# A nanobody against a double-stranded RNA-binding domain

The target is the DRBM domain of interferon-inducible double-stranded RNA-dependent protein kinase activator A homolog B, from Xenopus laevis. The site spans a beta strand, neighbouring helical surfaces and adjoining loops, and the binder is a 124-residue nanobody.

Target sequence: TPIQLLHEFGTKTGNHPVYTLEKAEGQAHNPSFTFRLVIGDITSLGEGPSKKTPKQKAAEFALNILRG

Starting nanobody: EVQLVESGGGVVQPGRSLRLSCAASGFPISYYPMHWVRQAPGKGLEWIGNIWIHGQPNYNPSLKSLVTISRDDSTNTLYLQMNSLRAEDTAIYYCARLKYSVTPHHYTLSEGYWGKGTLVTVSS

Here is the predicted structure of the unmutated complex.
Amino acid sequence: TPIQLLHEFGTKTGNHPVYTLEKAEGQAHNPSFTFRLVIGDITSLGEGPSKKTPKQKAAEFALNILRG
Amino acid sequence: EVQLVESGGGVVQPGRSLRLSCAASGFPISYYPMHWVRQAPGKGLEWIGNIWIHGQPNYNPSLKSLVTISRDDSTNTLYLQMNSLRAEDTAIYYCARLKYSVTPHHYTLSEGYWGKGTLVTVSS
């Protein structure tokens, strides 16, 4: 998964990923969560209806920058 | 301490080729996307291209046919090859390690670490 790959990149390079819940909004039946990922020189934002999906999306976007 | 030092600039005739070097210290060049940027006299900054950590280059479409970016991980050095140089290519050329702000639809680049630049003058 993108989250696992970024963990491995952090172990190899010393650039460890740091995830932060940036925003939680919306109503209980239609929530919106935003996670912020910082890894090296990359700051990535992911959004989604649960806390897991935004974290996975933020990781995917950052990985795409690292891989090209 | 992160340092980037460009070299290889100078005066060159139109139509000639030139290879610029960027010596990096304080970090392994293969761990970060690396960029070339230039600034012509009286103009703003113009992004030339980058090289991703796996060695794949990506170029400004307007310059794609004229430039090649490469990297030597063993010497920690970034290269810019420029061909068929024109007077309009006169500029200060910088290498840079830039910061990325990434959203679902795009990314933007901002300041980071820059060299002092190397001047290329294309003149007869």

Residues are numbered sequentially along each chain, not by an antibody scheme. Initially, the binder's CDR1 loop lies by target Thr13, Asn15 and Asp41, and CDR2 meets Phe9 and the stretch from Ile65 to Gly68. CDR3 runs alongside target Asp41 to Leu45 and reaches helical Phe61 and Ile65.

All structures and binding outcomes here are computed, and only experiments could confirm them. Each variant is made from, and compared with, the best design so far.

## CDR2 and the CDR3 strand

What does leucine in place of His54 in CDR2 do?

Result: The variant is predicted to bind better, and the edit is kept. Both side chains rest against target Arg67. Leucine may suit the nonpolar stem of that arginine better than the more polar histidine does.

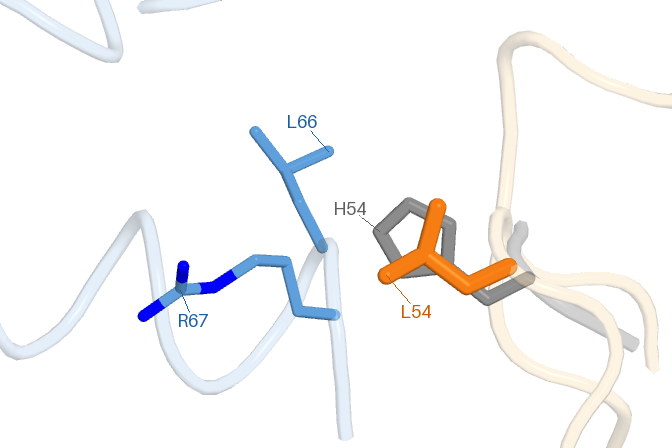
Leucine in place of His54 near target Leu66 and Arg67, with the old side chain gray, the new one orange and target residues blue. The close-ups each come from a single predicted structure, whose polar contacts are dashed; only those that persist from model to model count as bonds in the text.

What happens with histidine in place of both Ser101 and Val102 in CDR3?

Result: A large predicted loss, so neither edit stays. Position 101 still only grazes target Thr43. Position 102 keeps its backbone hydrogen bonds to target Thr43 and Leu45 and its contacts with Ser44, Phe61 and Ile65, but binder Pro104 loses contact with Phe61. A bigger, polar ring may fit poorly in valine's largely hydrophobic niche, though the two edits cannot be separated.

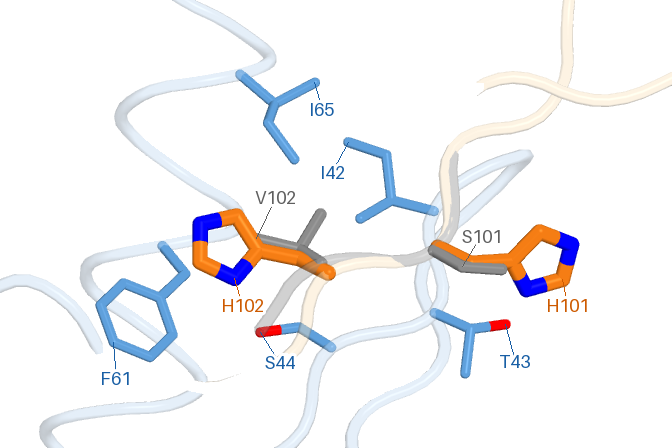
Histidines in place of Ser101 and Val102, with target Thr43, Ser44, Phe61 and Ile65.

## The aromatic residues of CDR1 and CDR2

How does threonine in place of Tyr31 in CDR1 fare?

Result: It scores far below the best design so far and is dropped. Tyrosine lies against target Thr13, whereas the variant cannot be placed reliably on the target. Threonine may be too short to supply the surface that the ring offers.

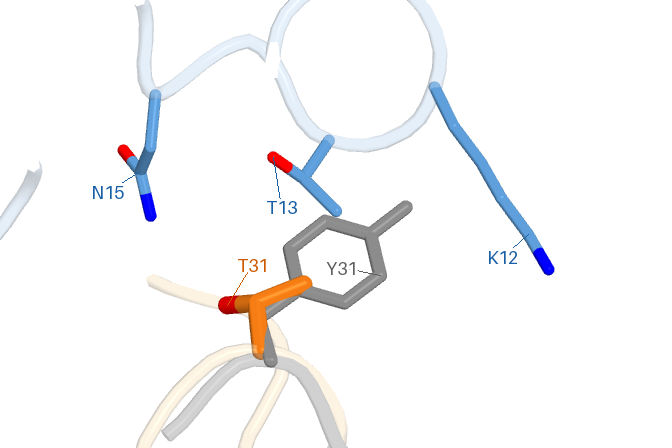
Threonine in place of Tyr31, with target Lys12, Thr13 and Asn15.

What about glycine in place of Tyr32, the next CDR1 residue?

Result: This variant is expected to be a much weaker binder, so tyrosine stays. Tyr32 hydrogen-bonds to target Asn15 and leans on Asp41; with glycine, no dependable bound arrangement emerges. Losing the side chain probably removes support and may also loosen the loop.

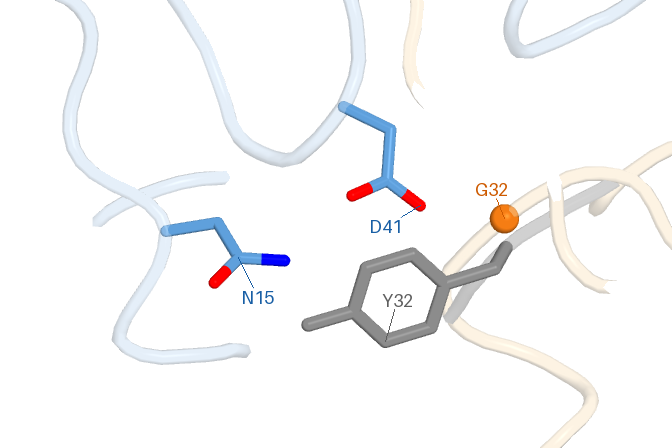
Glycine in place of Tyr32, laid onto the earlier design's pose, with target Asn15 and Asp41.

What does alanine in place of Trp52 in CDR2 do?

Result: A large predicted gain, and alanine is carried forward with Leu54. Tryptophan contacts target Ile65, Arg67 and Gly68. Alanine keeps only Arg67, but binder Pro33 now meets target Leu66. The bulky ring may have kept neighbouring residues from settling against the end of the helix.

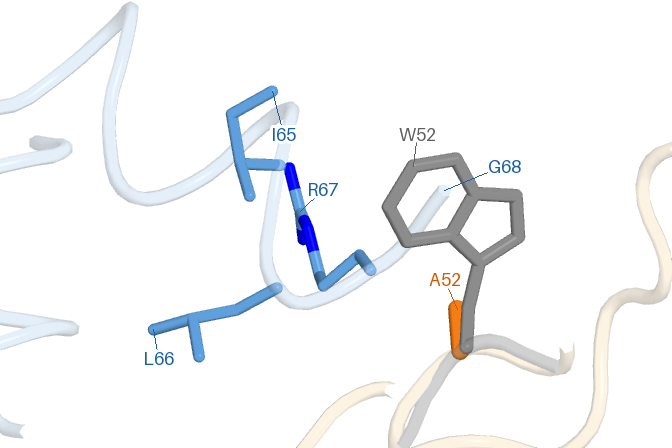
Alanine in place of Trp52, with target Ile65, Leu66, Arg67 and Gly68.

What follows from phenylalanine in place of Tyr31 in CDR1, with serine in place of Lys99 in CDR3?

Result: The pair is predicted to impair binding and is set aside. Phenylalanine still meets target Thr13, and serine, like lysine, only brushes Asp41, so the contacts do not explain the loss. Either the missing hydroxyl or the loss of positive charge near that aspartate could matter.

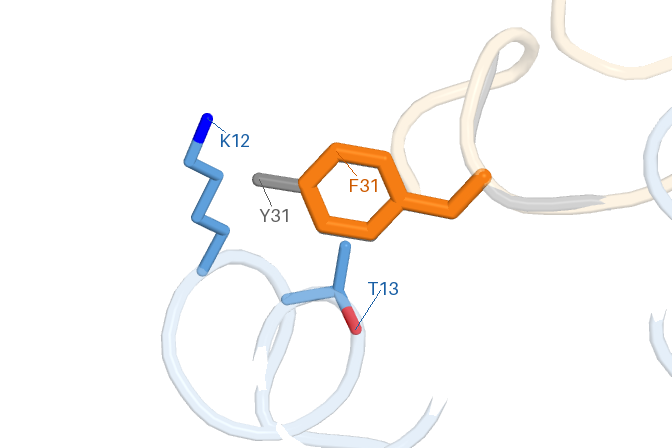
Phenylalanine in place of Tyr31, with target Lys12 and Thr13.

## The target's strand and the helix beside it

How does CDR3 respond to asparagine in place of Tyr100 and arginine in place of Ser101?

Result: The variant is predicted to bind worse and is not kept. Asparagine retains the backbone hydrogen bonds to target Asp41 and Thr43 and still touches Ile42 and Ile65, though it offers less nonpolar surface. Where serine skimmed target Thr43, arginine brings a positive charge close to target Arg36. Repulsion, poorer hydrophobic contact or both may be responsible.

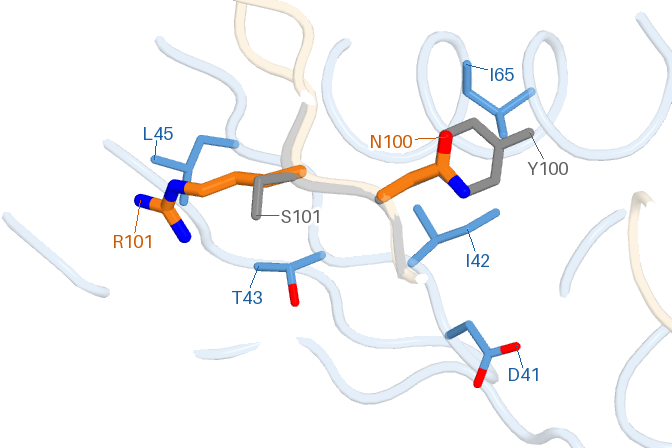
Asparagine in place of Tyr100 and arginine in place of Ser101, with target Asp41, Ile42, Thr43, Leu45 and Ile65.

What happens with threonine in place of Ile53 in CDR2 and arginine in place of Tyr107 in CDR3?

Result: A predicted loss, and both edits are discarded. Threonine keeps isoleucine's contact and backbone hydrogen bond with target Leu66 and adds a hydrogen bond to that residue's backbone, but loses Phe9. Arginine hardly reaches target Ile65, against which tyrosine rested. Both edits bring more polar groups to hydrophobic surface, and either could account for the outcome.

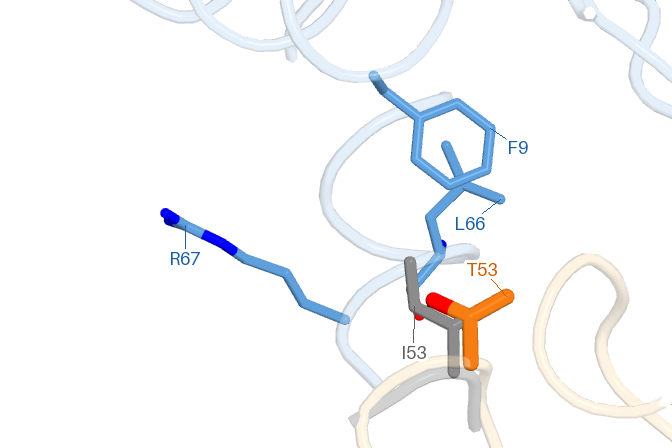
Threonine in place of Ile53, with target Phe9, Leu66 and Arg67.

What about leucine in place of Ser101 and glycine in place of Glu111, both in CDR3?

Result: Together they are predicted to improve binding, and both are carried forward. Leucine settles against target Thr43, which serine scarcely reached, while position 111 makes no lasting target contact before or after. The added contact is a plausible cause, but an indirect effect of glycine on the loop cannot be excluded.

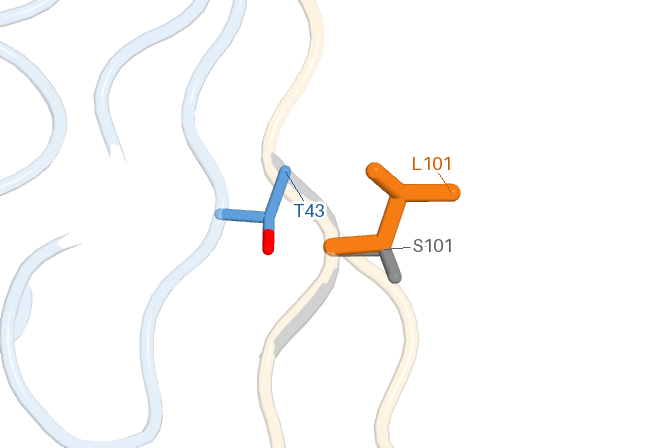
Leucine in place of Ser101, with target Thr43.

How does isoleucine in place of Val102 in CDR3 compare?

Result: It scores about level with the best design so far, so valine stays. Isoleucine preserves the backbone bonds to target Thr43 and Leu45 and the contacts with Ser44, Phe61 and Ile65, and also reaches Ile42. The niche seems to accept a slightly larger aliphatic group without rewarding it.

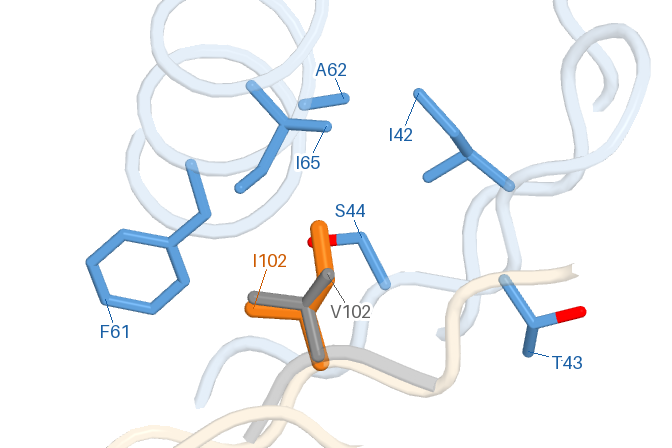
Isoleucine in place of Val102, with target Ile42, Ser44, Phe61 and Ile65.

What does histidine in place of Arg97 in CDR3 do?

Result: The variant is predicted to bind far worse, and arginine is retained. Arg97 forms a salt bridge with target Asp41, while the histidine variant yields no trustworthy model of the complex. Being shorter and mostly uncharged at neutral pH, histidine probably cannot replace that pairing.

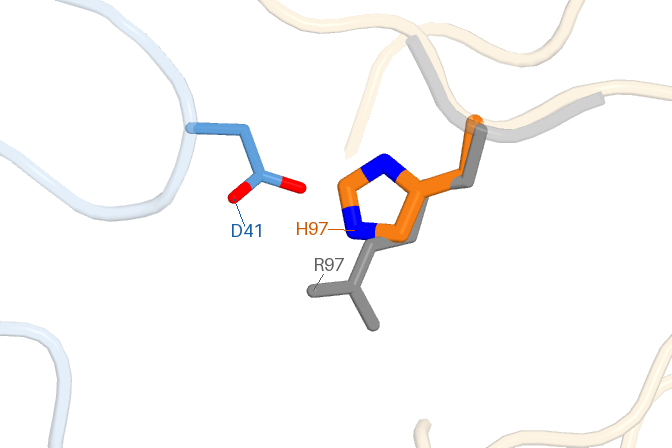
Histidine in place of Arg97, with target Asp41.

What follows from leucine in place of Tyr100 in CDR3?

Result: A weaker binder is expected, so the edit is dropped. The backbone bonds to target Asp41 and Thr43 and the contact with Ile65 survive, but contact with Ile42 disappears. New contacts from binder Tyr32, Pro33 and Lys99 to target Asn15, Ile65 and Asp41, respectively, do not make up the difference. Tyrosine's broad ring seems to cover this hydrophobic patch better.

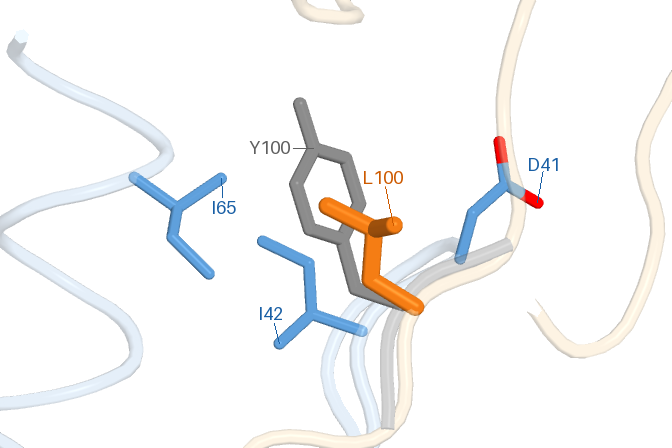
Leucine in place of Tyr100, with target Asp41, Ile42 and Ile65.

## Around the target's C-terminus and Asp41

How does leucine in place of Asn58 in CDR2 fare?

Result: Predicted binding is essentially unchanged, and asparagine stays. It only skims target Gly68, and leucine has no persistent partner, suggesting that this position contributes little.

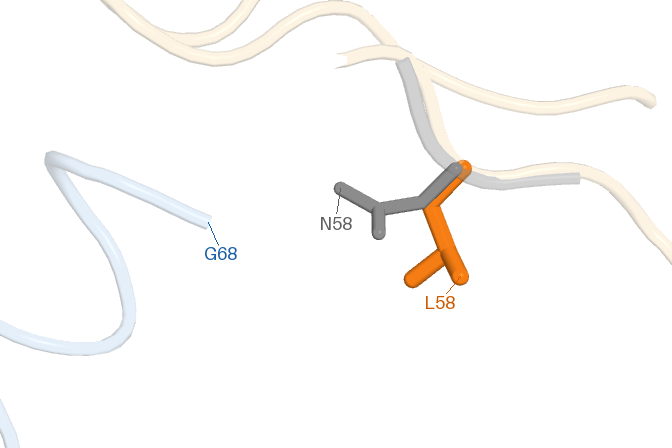
Leucine in place of Asn58, with target Gly68.

What about valine in place of Ile53 in CDR2?

Result: The variant is predicted to bind about equally well and is not adopted. Valine keeps the contact and backbone bond with target Leu66 but loses Phe9, and binder Pro33 parts from Leu66. Reaching Phe9 thus seems dispensable, so that loss alone is unlikely to explain the earlier outcome with Thr53 and Arg107.

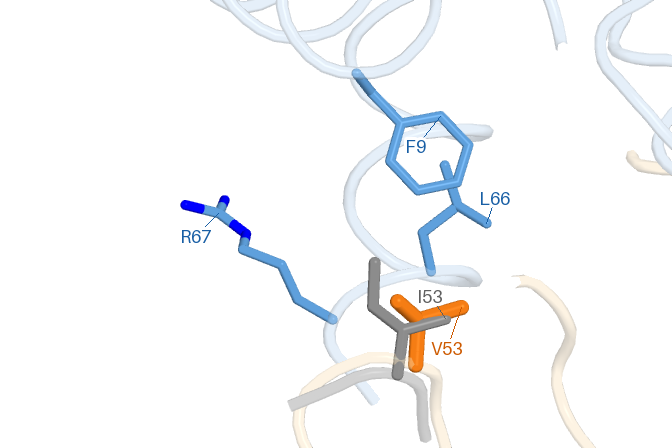
Valine in place of Ile53, with target Phe9, Leu66 and Arg67.

What happens with phenylalanine in place of both Tyr32 in CDR1 and Leu101 in CDR3?

Result: There is no clear predicted change, and neither edit is kept. Phe32 gives up the hydrogen bond to target Asn15 but stays against Asp41, while Phe101 keeps target Thr43 and adds Leu45. Set beside the glycine variant, this suggests that the ring at 32 matters more than its hydroxyl, although the two edits could be offsetting each other.

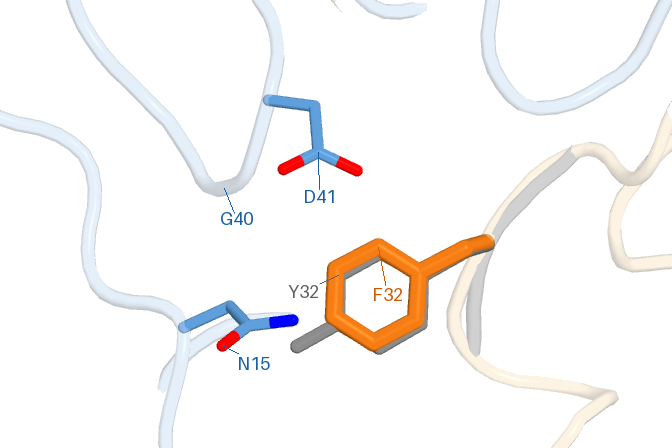
Phenylalanine in place of Tyr32, with target Asn15, Gly40 and Asp41.

How does asparagine in place of Gln56 in CDR2 compare?

Result: It scores about the same as the best design so far, so glutamine remains. Faint contact with target Arg67 and Gly68 gives way to a hydrogen bond to the backbone of Arg67. That bond may merely replace one with water, for little net benefit.

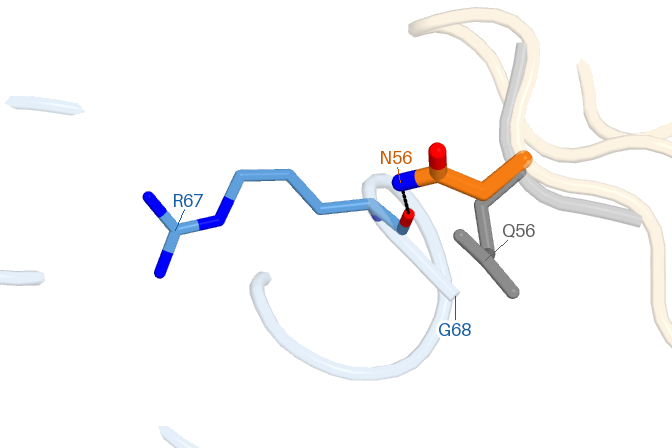
Asparagine in place of Gln56, with target Arg67 and Gly68.

What does isoleucine in place of Leu98 in CDR3 do?

Result: The edit is predicted to impair binding and is left out. Both residues have only marginal contact with target Asp41, and binder Pro33 and Lys99 gain contacts with target Ile65 and Asp41, respectively. These contacts do not account for the loss; branching nearer the backbone may disturb the loop's shape.

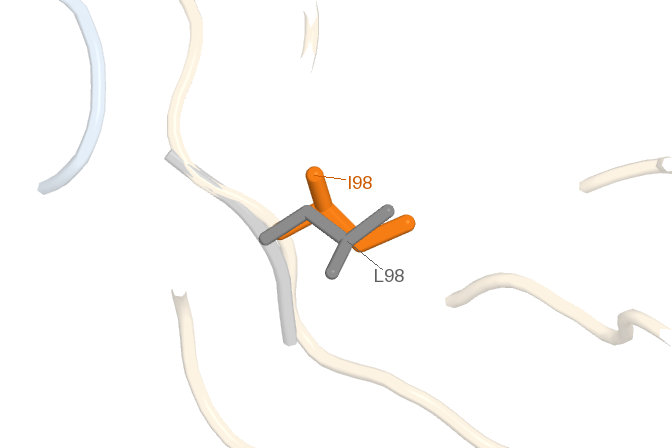
Isoleucine in place of Leu98, with no target residue close enough to be drawn.

## The whole interface

The best design overall has alanine in place of Trp52, leucine in place of both His54 and Ser101, and glycine in place of Glu111. It is predicted to bind far better than the start, and its interface is modelled with confidence.

Final nanobody: EVQLVESGGGVVQPGRSLRLSCAASGFPISYYPMHWVRQAPGKGLEWIGNIAILGQPNYNPSLKSLVTISRDDSTNTLYLQMNSLRAEDTAIYYCARLKYLVTPHHYTLSGGYWGKGTLVTVSS

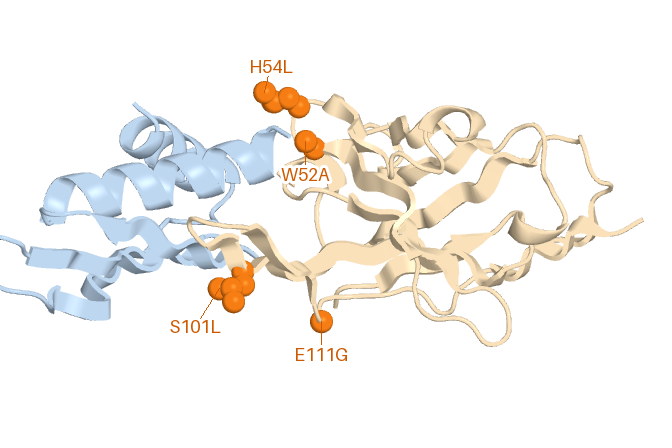
The final complex, with the target pale blue, the binder pale orange and side chains that differ from the start as orange spheres.

What does this target want from a binder?

The predictions favor a CDR3 whose backbone pairs with the target strand through positions 100 and 102. They favor tyrosine at 100 to span target Ile42 and Ile65, and valine or isoleucine at 102 against Phe61 and Ile65. Leucine or phenylalanine at 101 appears suitable over target Thr43, though neither is tested alone. Around target Asp41 and Thr13, the preference is for arginine at binder position 97 and aromatic rings at 31 and 32, with tyrosine the safest choice. By target Leu66 and Arg67, it is for a small residue at 52, isoleucine or valine at 53 and leucine at 54.

The predictions argue against shrinking the CDR1 tyrosines, giving up the Arg97 salt bridge, placing a bulky ring at 52 or putting isoleucine at 98. Less certainly, because the evidence comes from paired edits, they also disfavor more polar side chains on the hydrophobic helix face and positive charge near target Arg36.